A binder for this site has to cover a stretch of β-strands where greasy side chains sit among small polar ones, with an arginine and an aspartate close by. It must bury the nonpolar surface without stranding those polar groups. The target is an immunity MXAN-0049 domain-containing protein from Paenibacillus, and the binder was a 74-residue minibinder. All structures and effects described here were computed from models of the complex, and none was measured.

Target sequence: MAVEYFSLEHDQRLEAIGSSITFPEQVVQGFEHAEDSRTVFVKPERKQGYSCIIEHPVFLVSDEIQRIFSGFAPNMKSKTVHVINPNISSQDTYYLLDIPEIDCISSTHATIEKGFVKKLVIREEPVENQPIFKIKSLIRPSLVVRLDVAEALLRTSLYGLKIQRILTEAGVEHE

Starting binder: NRLLDVNFVIEVPDHPEAIELFKKIESDKLKIGGSEKHGGYLYVRVRIKSYNLEDIEELKRKAYEVAREVARLN

Modelled complex:
Amino acid sequence: MAVEYFSLEHDQRLEAIGSSITFPEQVVQGFEHAEDSRTVFVKPERKQGYSCIIEHPVFLVSDEIQRIFSGFAPNMKSKTVHVINPNISSQDTYYLLDIPEIDCISSTHATIEKGFVKKLVIREEPVENQPIFKIKSLIRPSLVVRLDVAEALLRTSLYGLKIQRILTEAGVEHE
Amino acid sequence: NRLLDVNFVIEVPDHPEAIELFKKIESDKLKIGGSEKHGGYLYVRVRIKSYNLEDIEELKRKAYEVAREVARLN
């Protein structure tokens, strides 16, 4: 029985808060380079917007997603990024996670043009023991979760999270 | 028995002694993770770890008591 995988993305129908935040370079460089915690600020012209996941310039997940992830990957390390919106006196906690980046794109079934993935197909073998991982890519990595994690995310009714099934070699070969 | 790990930020007036006051309440359960200045305020990061929810609430109260002390500085 083939294991299913799903990409996680910000729902494009909603405004993304990440573009309104100036992140320190250490956070942009990812988990290895970031401080254990950091406070960042929403730009003064932006008055609203929420993202349960920030994709650019780096993947950050909301507290709700982190709680779910910790149930499936309890040893995954995290660092905290507090997002302050002074315009509305709010704060939201995000997590920068030490998510494994895995070379799993199918060379035989995937279509990639100039670093853009036209047809994403992954090999199951490199990721068979990974509930949560990033697809190693030249331009834009994808955050991917196993079916059991995706089901937990869906049960939580997370606002603004797009969850989309990814093709696998096993799935394509059975078509 | 689950370890609780609570992270939050306290906004206080940007006073040069503020961080010293927050560091006085540091313990094995409460850490001050640093601060950022923004818009005339200081944003102080607080992390509390305990197996006991009552500890979390008490240590939160202590942190907000420090915030009130900072607000009274001239």
């Amino acid at each position: 029985m083939a294991v299913e995988y799903f990409s996680l993305e910000h729902d494009q129908r909603l405004e993304a808060i990440g573009s309104s935040i100036t992140f320190p370079e250490q956070v942009v460089q990812g988990f290895e380079h970031a401080e254990d915690s950091r406070t960042v600020f929403v730009k003064p012209e932006r008055k609203q917007g929420y993202s349960c996941i920030i994709e650019h310039p780096v993947f950050l997940v909301s507290d709700e997603i982190q709680r779910i992830f910790s149930g499936f990957a309890p040893n995954m390390k995290s660092k905290t990024v507090h997002v302050i919106n002074p315009n509305i006196s709010s704060q939201d906690t995000y997590y920068l996670l030490d998510i494994p980046e895995i070379d799993c794109i199918s060379s035989t079934h995937a279509t990639i043009e100039k670093g853009f993935v036209k047809k994403l197909v992954i090999r199951e073998e490199p990721v068979e023991n990974q509930p949560i991982f990033k697809i190693k890519s030249l331009i834009r990595p994808s955050l991917v979760v196993r079916l059991d994690v995706a089901e937990a995310l869906l049960r939580t009714s997370l606002y603004g999270l797009k969850i989309q099934r990814i093709l696998t070699e096993a799935g394509v070969e059975h078509e | 028995n689950r370890l609780l790990d609570v992270n939050f930020v306290i906004e206080v007036p940007d006073h040069p002694e503020a961080i010293e006051l927050f560091k006085k309440i540091e313990s094995d359960k409460l850490k001050i993770g640093g601060s950022e200045k923004h818009g005339g305020y200081l944003y102080v990061r607080v992390r509390i770890k305990s197996y006991n929810l009552e500890d979390i609430e008490e240590l939160k109260r202590k942190a907000y008591e420090v915030a009130r002390e900072v607000a009274r500085l001239n």

Three binder strands formed the initial interface. On the first, V9 lay against target H82 and I84 and made a backbone hydrogen bond to Q91. On the second, E36 and H38 both touched target F41. On the third, Y43 covered target F41 and I84, while R45 reached target S37. Each mutant was compared with the parent sequence, meaning the best binder up to that point.

With N7S/F8L/R45L, predicted affinity fell sharply. Binder R45 had hydrogen-bonded to both the side chain and backbone of target S37, which leucine cannot do, whereas N7 and F8 had only grazed the target. The mutant could not be placed reliably, so any explanation is an inference from the parent's contacts.

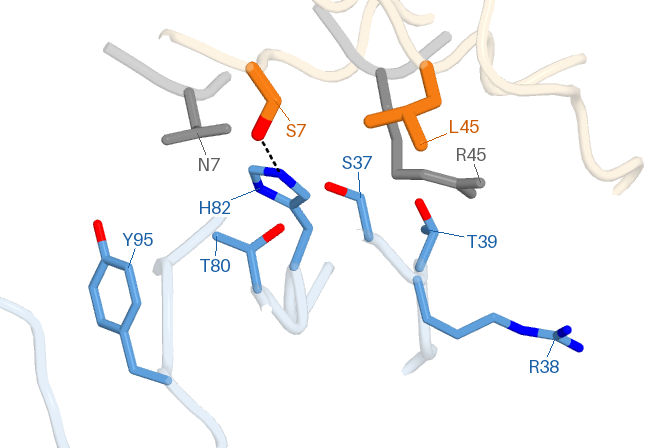
R45L and N7S near target S37, R38, T80 and Y95, with old side chains gray, new ones orange and target residues blue. In every panel, a dashed line is a polar contact in that particular model; some don't hold up in repeat predictions, and the text doesn't count them.

V9I/E36Q/H38Y was computed to be highly unfavorable and had no well-defined binding mode. Isoleucine added bulk against target H82 and I84, and tyrosine enlarged the ring beside target F41. Glutamine removed the charge behind E36's salt bridge to target R38. The three effects could not be separated.

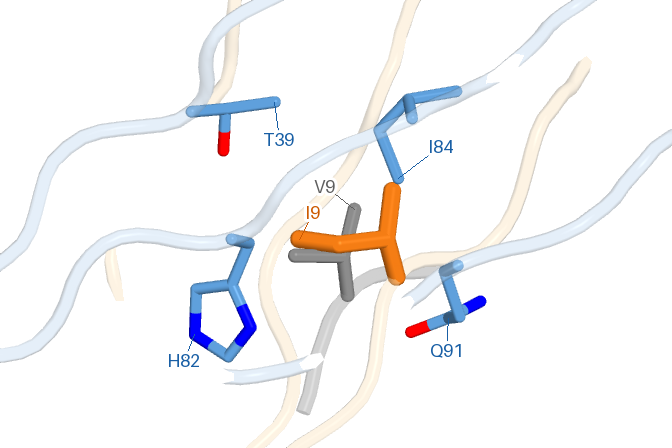
V9I beside target T39, H82, I84 and Q91.

N7L/Y43V was expected to be a far weaker binder, with no dependable pose. Valine probably could not span target F41 and I84 as the tyrosine ring had. Leucine also put a hydrocarbon near the hydroxyls of target T80 and Y95.

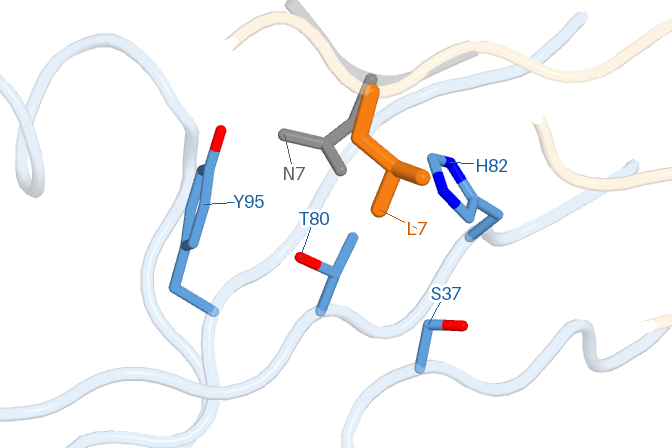
N7L overlaid on the parent pose, near target T80, H82 and Y95.

E36Y/R45K was predicted to destabilize the complex severely, leaving its geometry uncertain. Tyrosine brought a large ring to where E36 had met target T39 and F41. Lysine offered fewer hydrogen-bonding options for target S37 while keeping a positive charge near target R38.

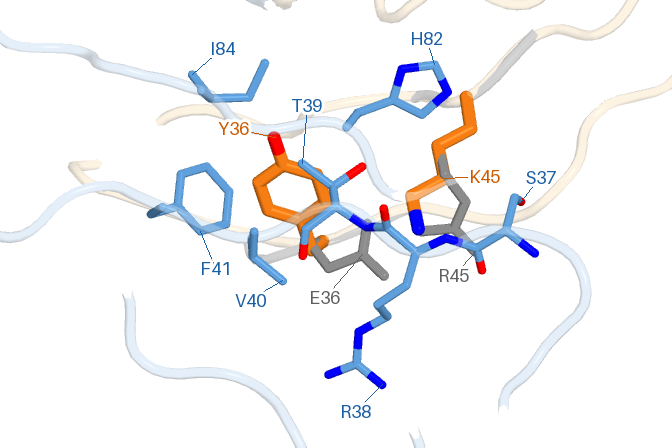
E36Y and R45K overlaid on the parent pose, near target S37, R38, T39 and F41.

Predicted affinity dropped steeply for F8E/V9A, which found no clear pose. Alanine lacks the branches that V9 had rested on target H82 and I84. Although F8 hardly met the target, exchanging it for a charge may have disturbed the binder's own fold.

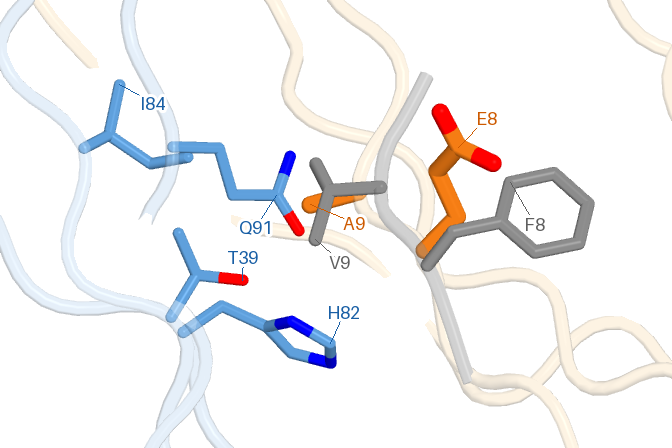
V9A and F8E near target T39, H82, I84 and Q91.

F8P/E11A/H38Y was also computed to be very unfavorable, without a reliable placement. Proline lacks a backbone NH and suits strands poorly, a plausible problem right beside V9's hydrogen bond to target Q91. Binder E11 had no lasting contact, and tyrosine again replaced the histidine on target F41.

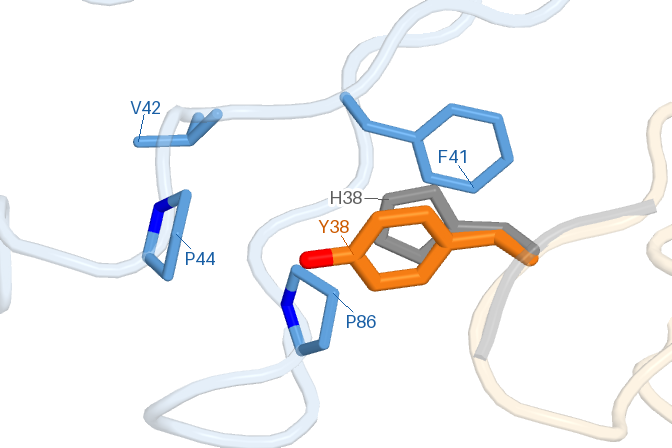
H38Y overlaid on the parent pose, near target F41 and P86.

For V9E/H38F/Y51D, the expectation was a much weaker binder with no settled position. Glutamate put a charge against target I84, where burying it would probably be costly. Phenylalanine kept a ring for target F41 but lacked histidine's polar nitrogens. Binder Y51 was a loop residue with no steady contact.

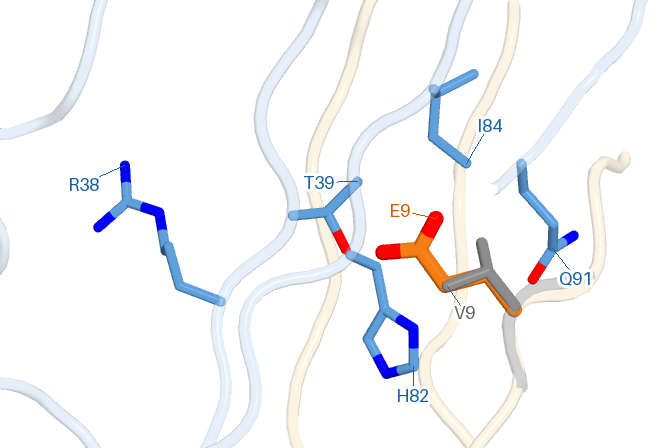
V9E overlaid on the parent pose, near target H82, I84 and Q91.

E36D/H38K was predicted to be strongly destabilizing, and no convincing complex emerged. Aspartate kept the charge on a shorter chain, and lysine replaced a flat ring with a flexible cation. Both may have been poorer covers for target F41.

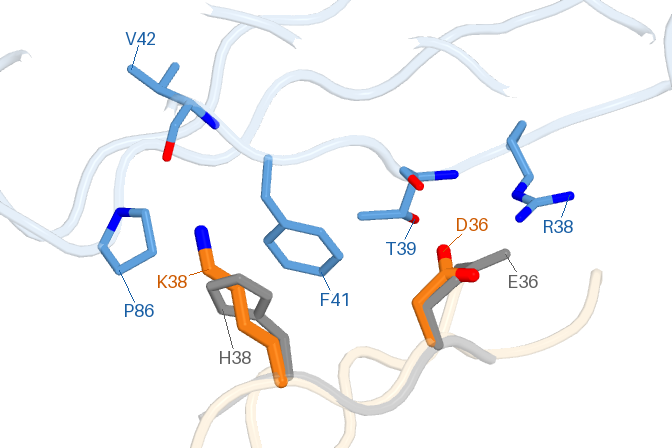
E36D and H38K overlaid on the parent pose, near target R38, T39 and F41.

R2H/F8N/H38V lowered predicted affinity greatly and left the pose undetermined. Of the three original residues, only H38 had made a substantial contact, with target F41, which valine might not reach. Asparagine may also have weakened the first strand.

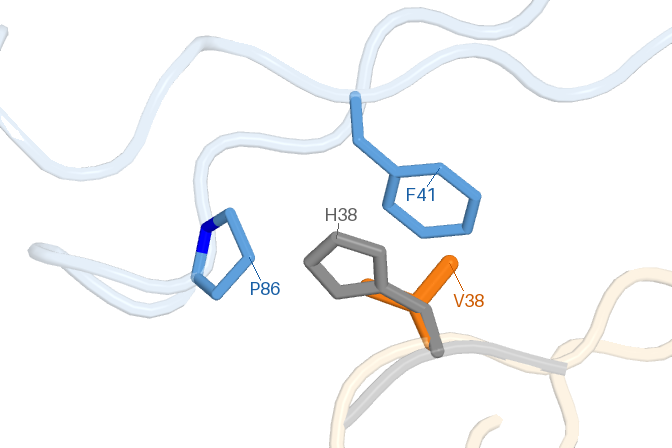
H38V overlaid on the parent pose, near target F41 and P86.

Predicted affinity rose with S27N/E36V/R45A, which became the parent sequence. Binder V36 still lay against target T39 and F41, but the salt bridge to R38 and the hydrogen bond to T39 were gone. Binder A45 only brushed target S37 and H82, giving up arginine's hydrogen bonds along with its like-charge encounter with target R38. Position 27 remained out of contact.

New hydrogen bonds appeared from binder N7 to target Y95 and from binder R47 to target S78. Compact side chains at 36 and 45 may have let the strands settle better, which would fit the losses seen with leucine or lysine at 45 and polar or bulky residues at 36. No single mutation was isolated, but the original salt bridge was evidently dispensable in this combination.

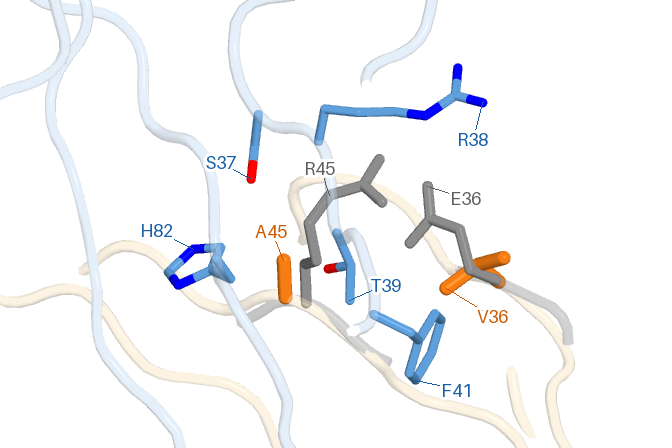
E36V and R45A near target S37, R38, T39, F41 and H82.

R61K/A67G was computed to be favorable and was carried forward. Both positions lay in the binder's second helix, with no steady target contact before or after. Elsewhere, binder N7 gained a hydrogen bond to target T80, and V9 gained packing on target T39 and Q91 while losing its backbone bond to Q91. These shifts did not explain how the helix mutations helped.

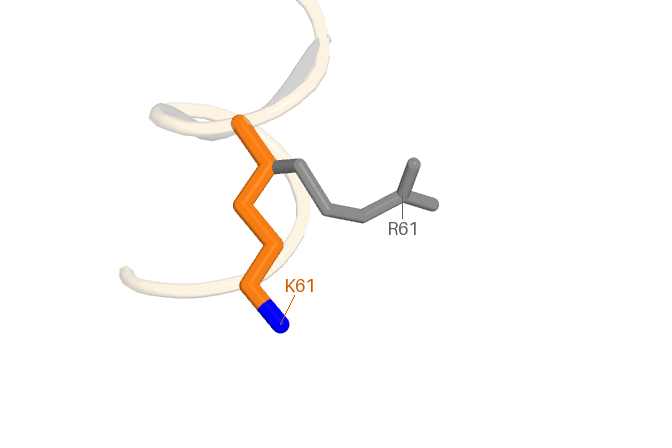
R61K with the old binder overlaid on the new pose and no target residue close enough to draw.

V9I/S35L/K37V was expected to bind far more weakly and had no trustworthy pose. Isoleucine may have crowded V9's spot against target T39, H82 and Q91. Binder S35 had bonded to target R38 through its backbone, an interaction leucine could in principle keep, and binder K37 had only skimmed target F41.

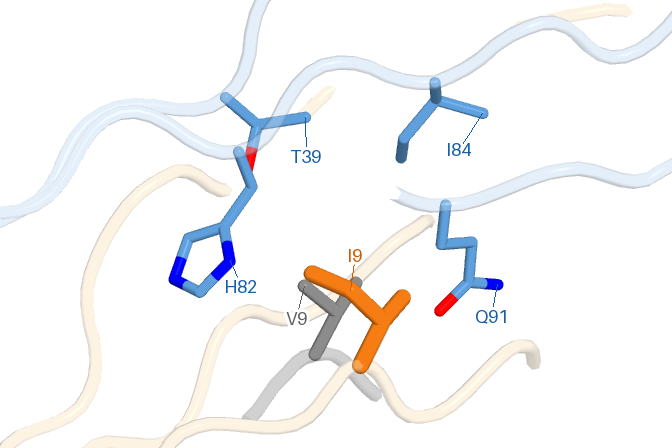
V9I near target T39, H82, I84 and Q91.

N7H/D28E/G33K was predicted to stabilize the complex and became the next parent sequence. Binder H7 lost asparagine's hydrogen bond to target T80 but packed against both T80 and Y95. Where glycine had scarcely touched target S37, K33 now lay against it and formed a salt bridge with target D36. Position 28 stayed out of contact.

Binder V9 recovered its backbone bond to target Q91 while giving up packing on T39 and Q91, and binder G34 lost a backbone bond to target S37. The added ring and charge pair are both plausible sources of the gain, though neither was tested alone.

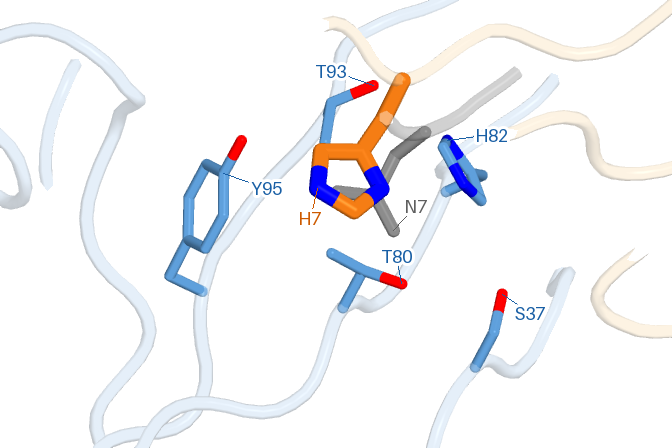
N7H near target T80, H82, T93 and Y95.

H7R/V9Y/H38Q brought a large fall in predicted affinity, with no reliable pose. It removed the rings facing target Y95 and F41 and put a much larger residue against target H82 and I84, disturbing three contacts at once.

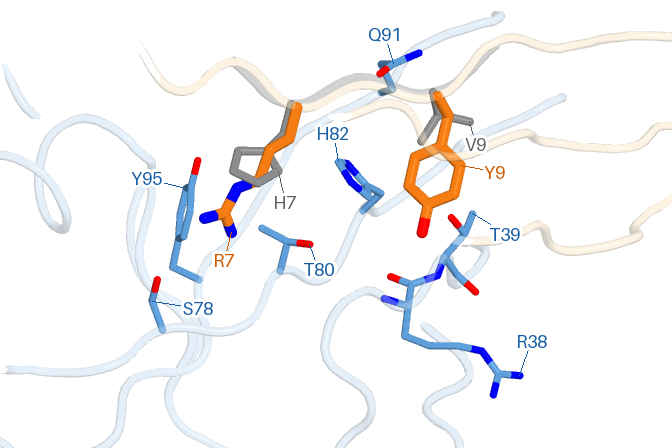
V9Y and H7R overlaid on the parent pose, near target T80, H82, Q91 and Y95.

V46I/E58R was computed to be very unfavorable, again without a clear binding mode. Neither binder residue, one in the third strand and one in the second helix, had steadily touched the target. The contacts gave no explanation, although an effect on the fold was possible.

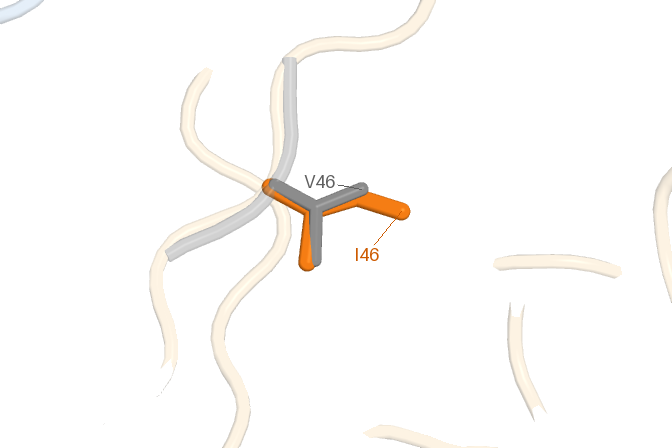
V46I overlaid on the parent pose, with no target residue close enough to draw.

D5E/H7R/Y43E was predicted to destabilize the complex heavily, and its placement was unresolved. Glutamate replaced the aromatic cover on target F41 and I84 with a charge, probably a poor match. Arginine displaced the ring on target T80 and Y95, while binder D5 had no regular contact to lose.

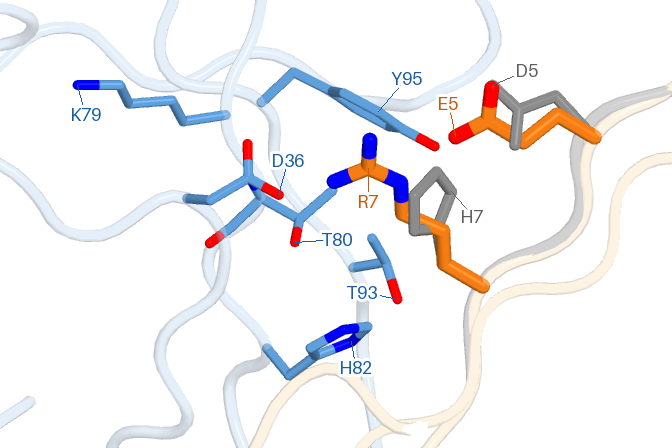
H7R and D5E overlaid on the parent pose, near target T80, H82, T93 and Y95.

With H7R/K33E/A45R, predicted affinity fell a long way and no firm pose remained. Glutamate at 33 would face target D36 with the same charge, and arginine at 45 would probably restore the repulsion with target R38. Histidine's packing at 7 was sacrificed too.

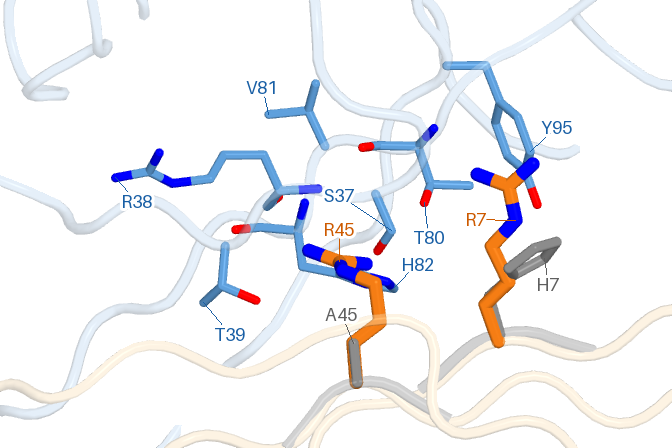
H7R and A45R overlaid on the parent pose, near target S37, R38, T80 and Y95.

The best design overall combined S27N/E36V/R45A, R61K/A67G and N7H/D28E/G33K. It had a confidently modelled interface and was expected to be a much stronger binder than the start.

Final binder: NRLLDVHFVIEVPDHPEAIELFKKIENEKLKIKGSVKHGGYLYVAVRIKSYNLEDIEELKKKAYEVGREVARLN

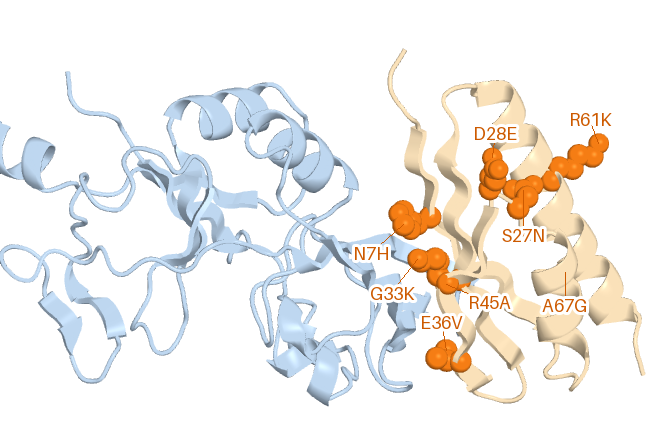
The final complex, with the target pale blue, the binder pale orange and side chains that differ from the start as orange spheres.

For this target, the predictions favor covering F41 and I84 with binder Y43, flanked by H38 and a compact, nonpolar V36 on target F41. They favor valine at binder position 9, against target H82 and I84 with its backbone bonded to Q91. Around that core, they favor histidine at 7 for target T80 and Y95, a positive side chain at 33 for target D36, and a small residue at 45.

They argue against charges on the nonpolar patch, resizing V9, replacing H38 or Y43, and placing like charges near target D36 or R38. Every mutant carried several mutations, so these are preferences inferred from combinations, and each position would need testing alone.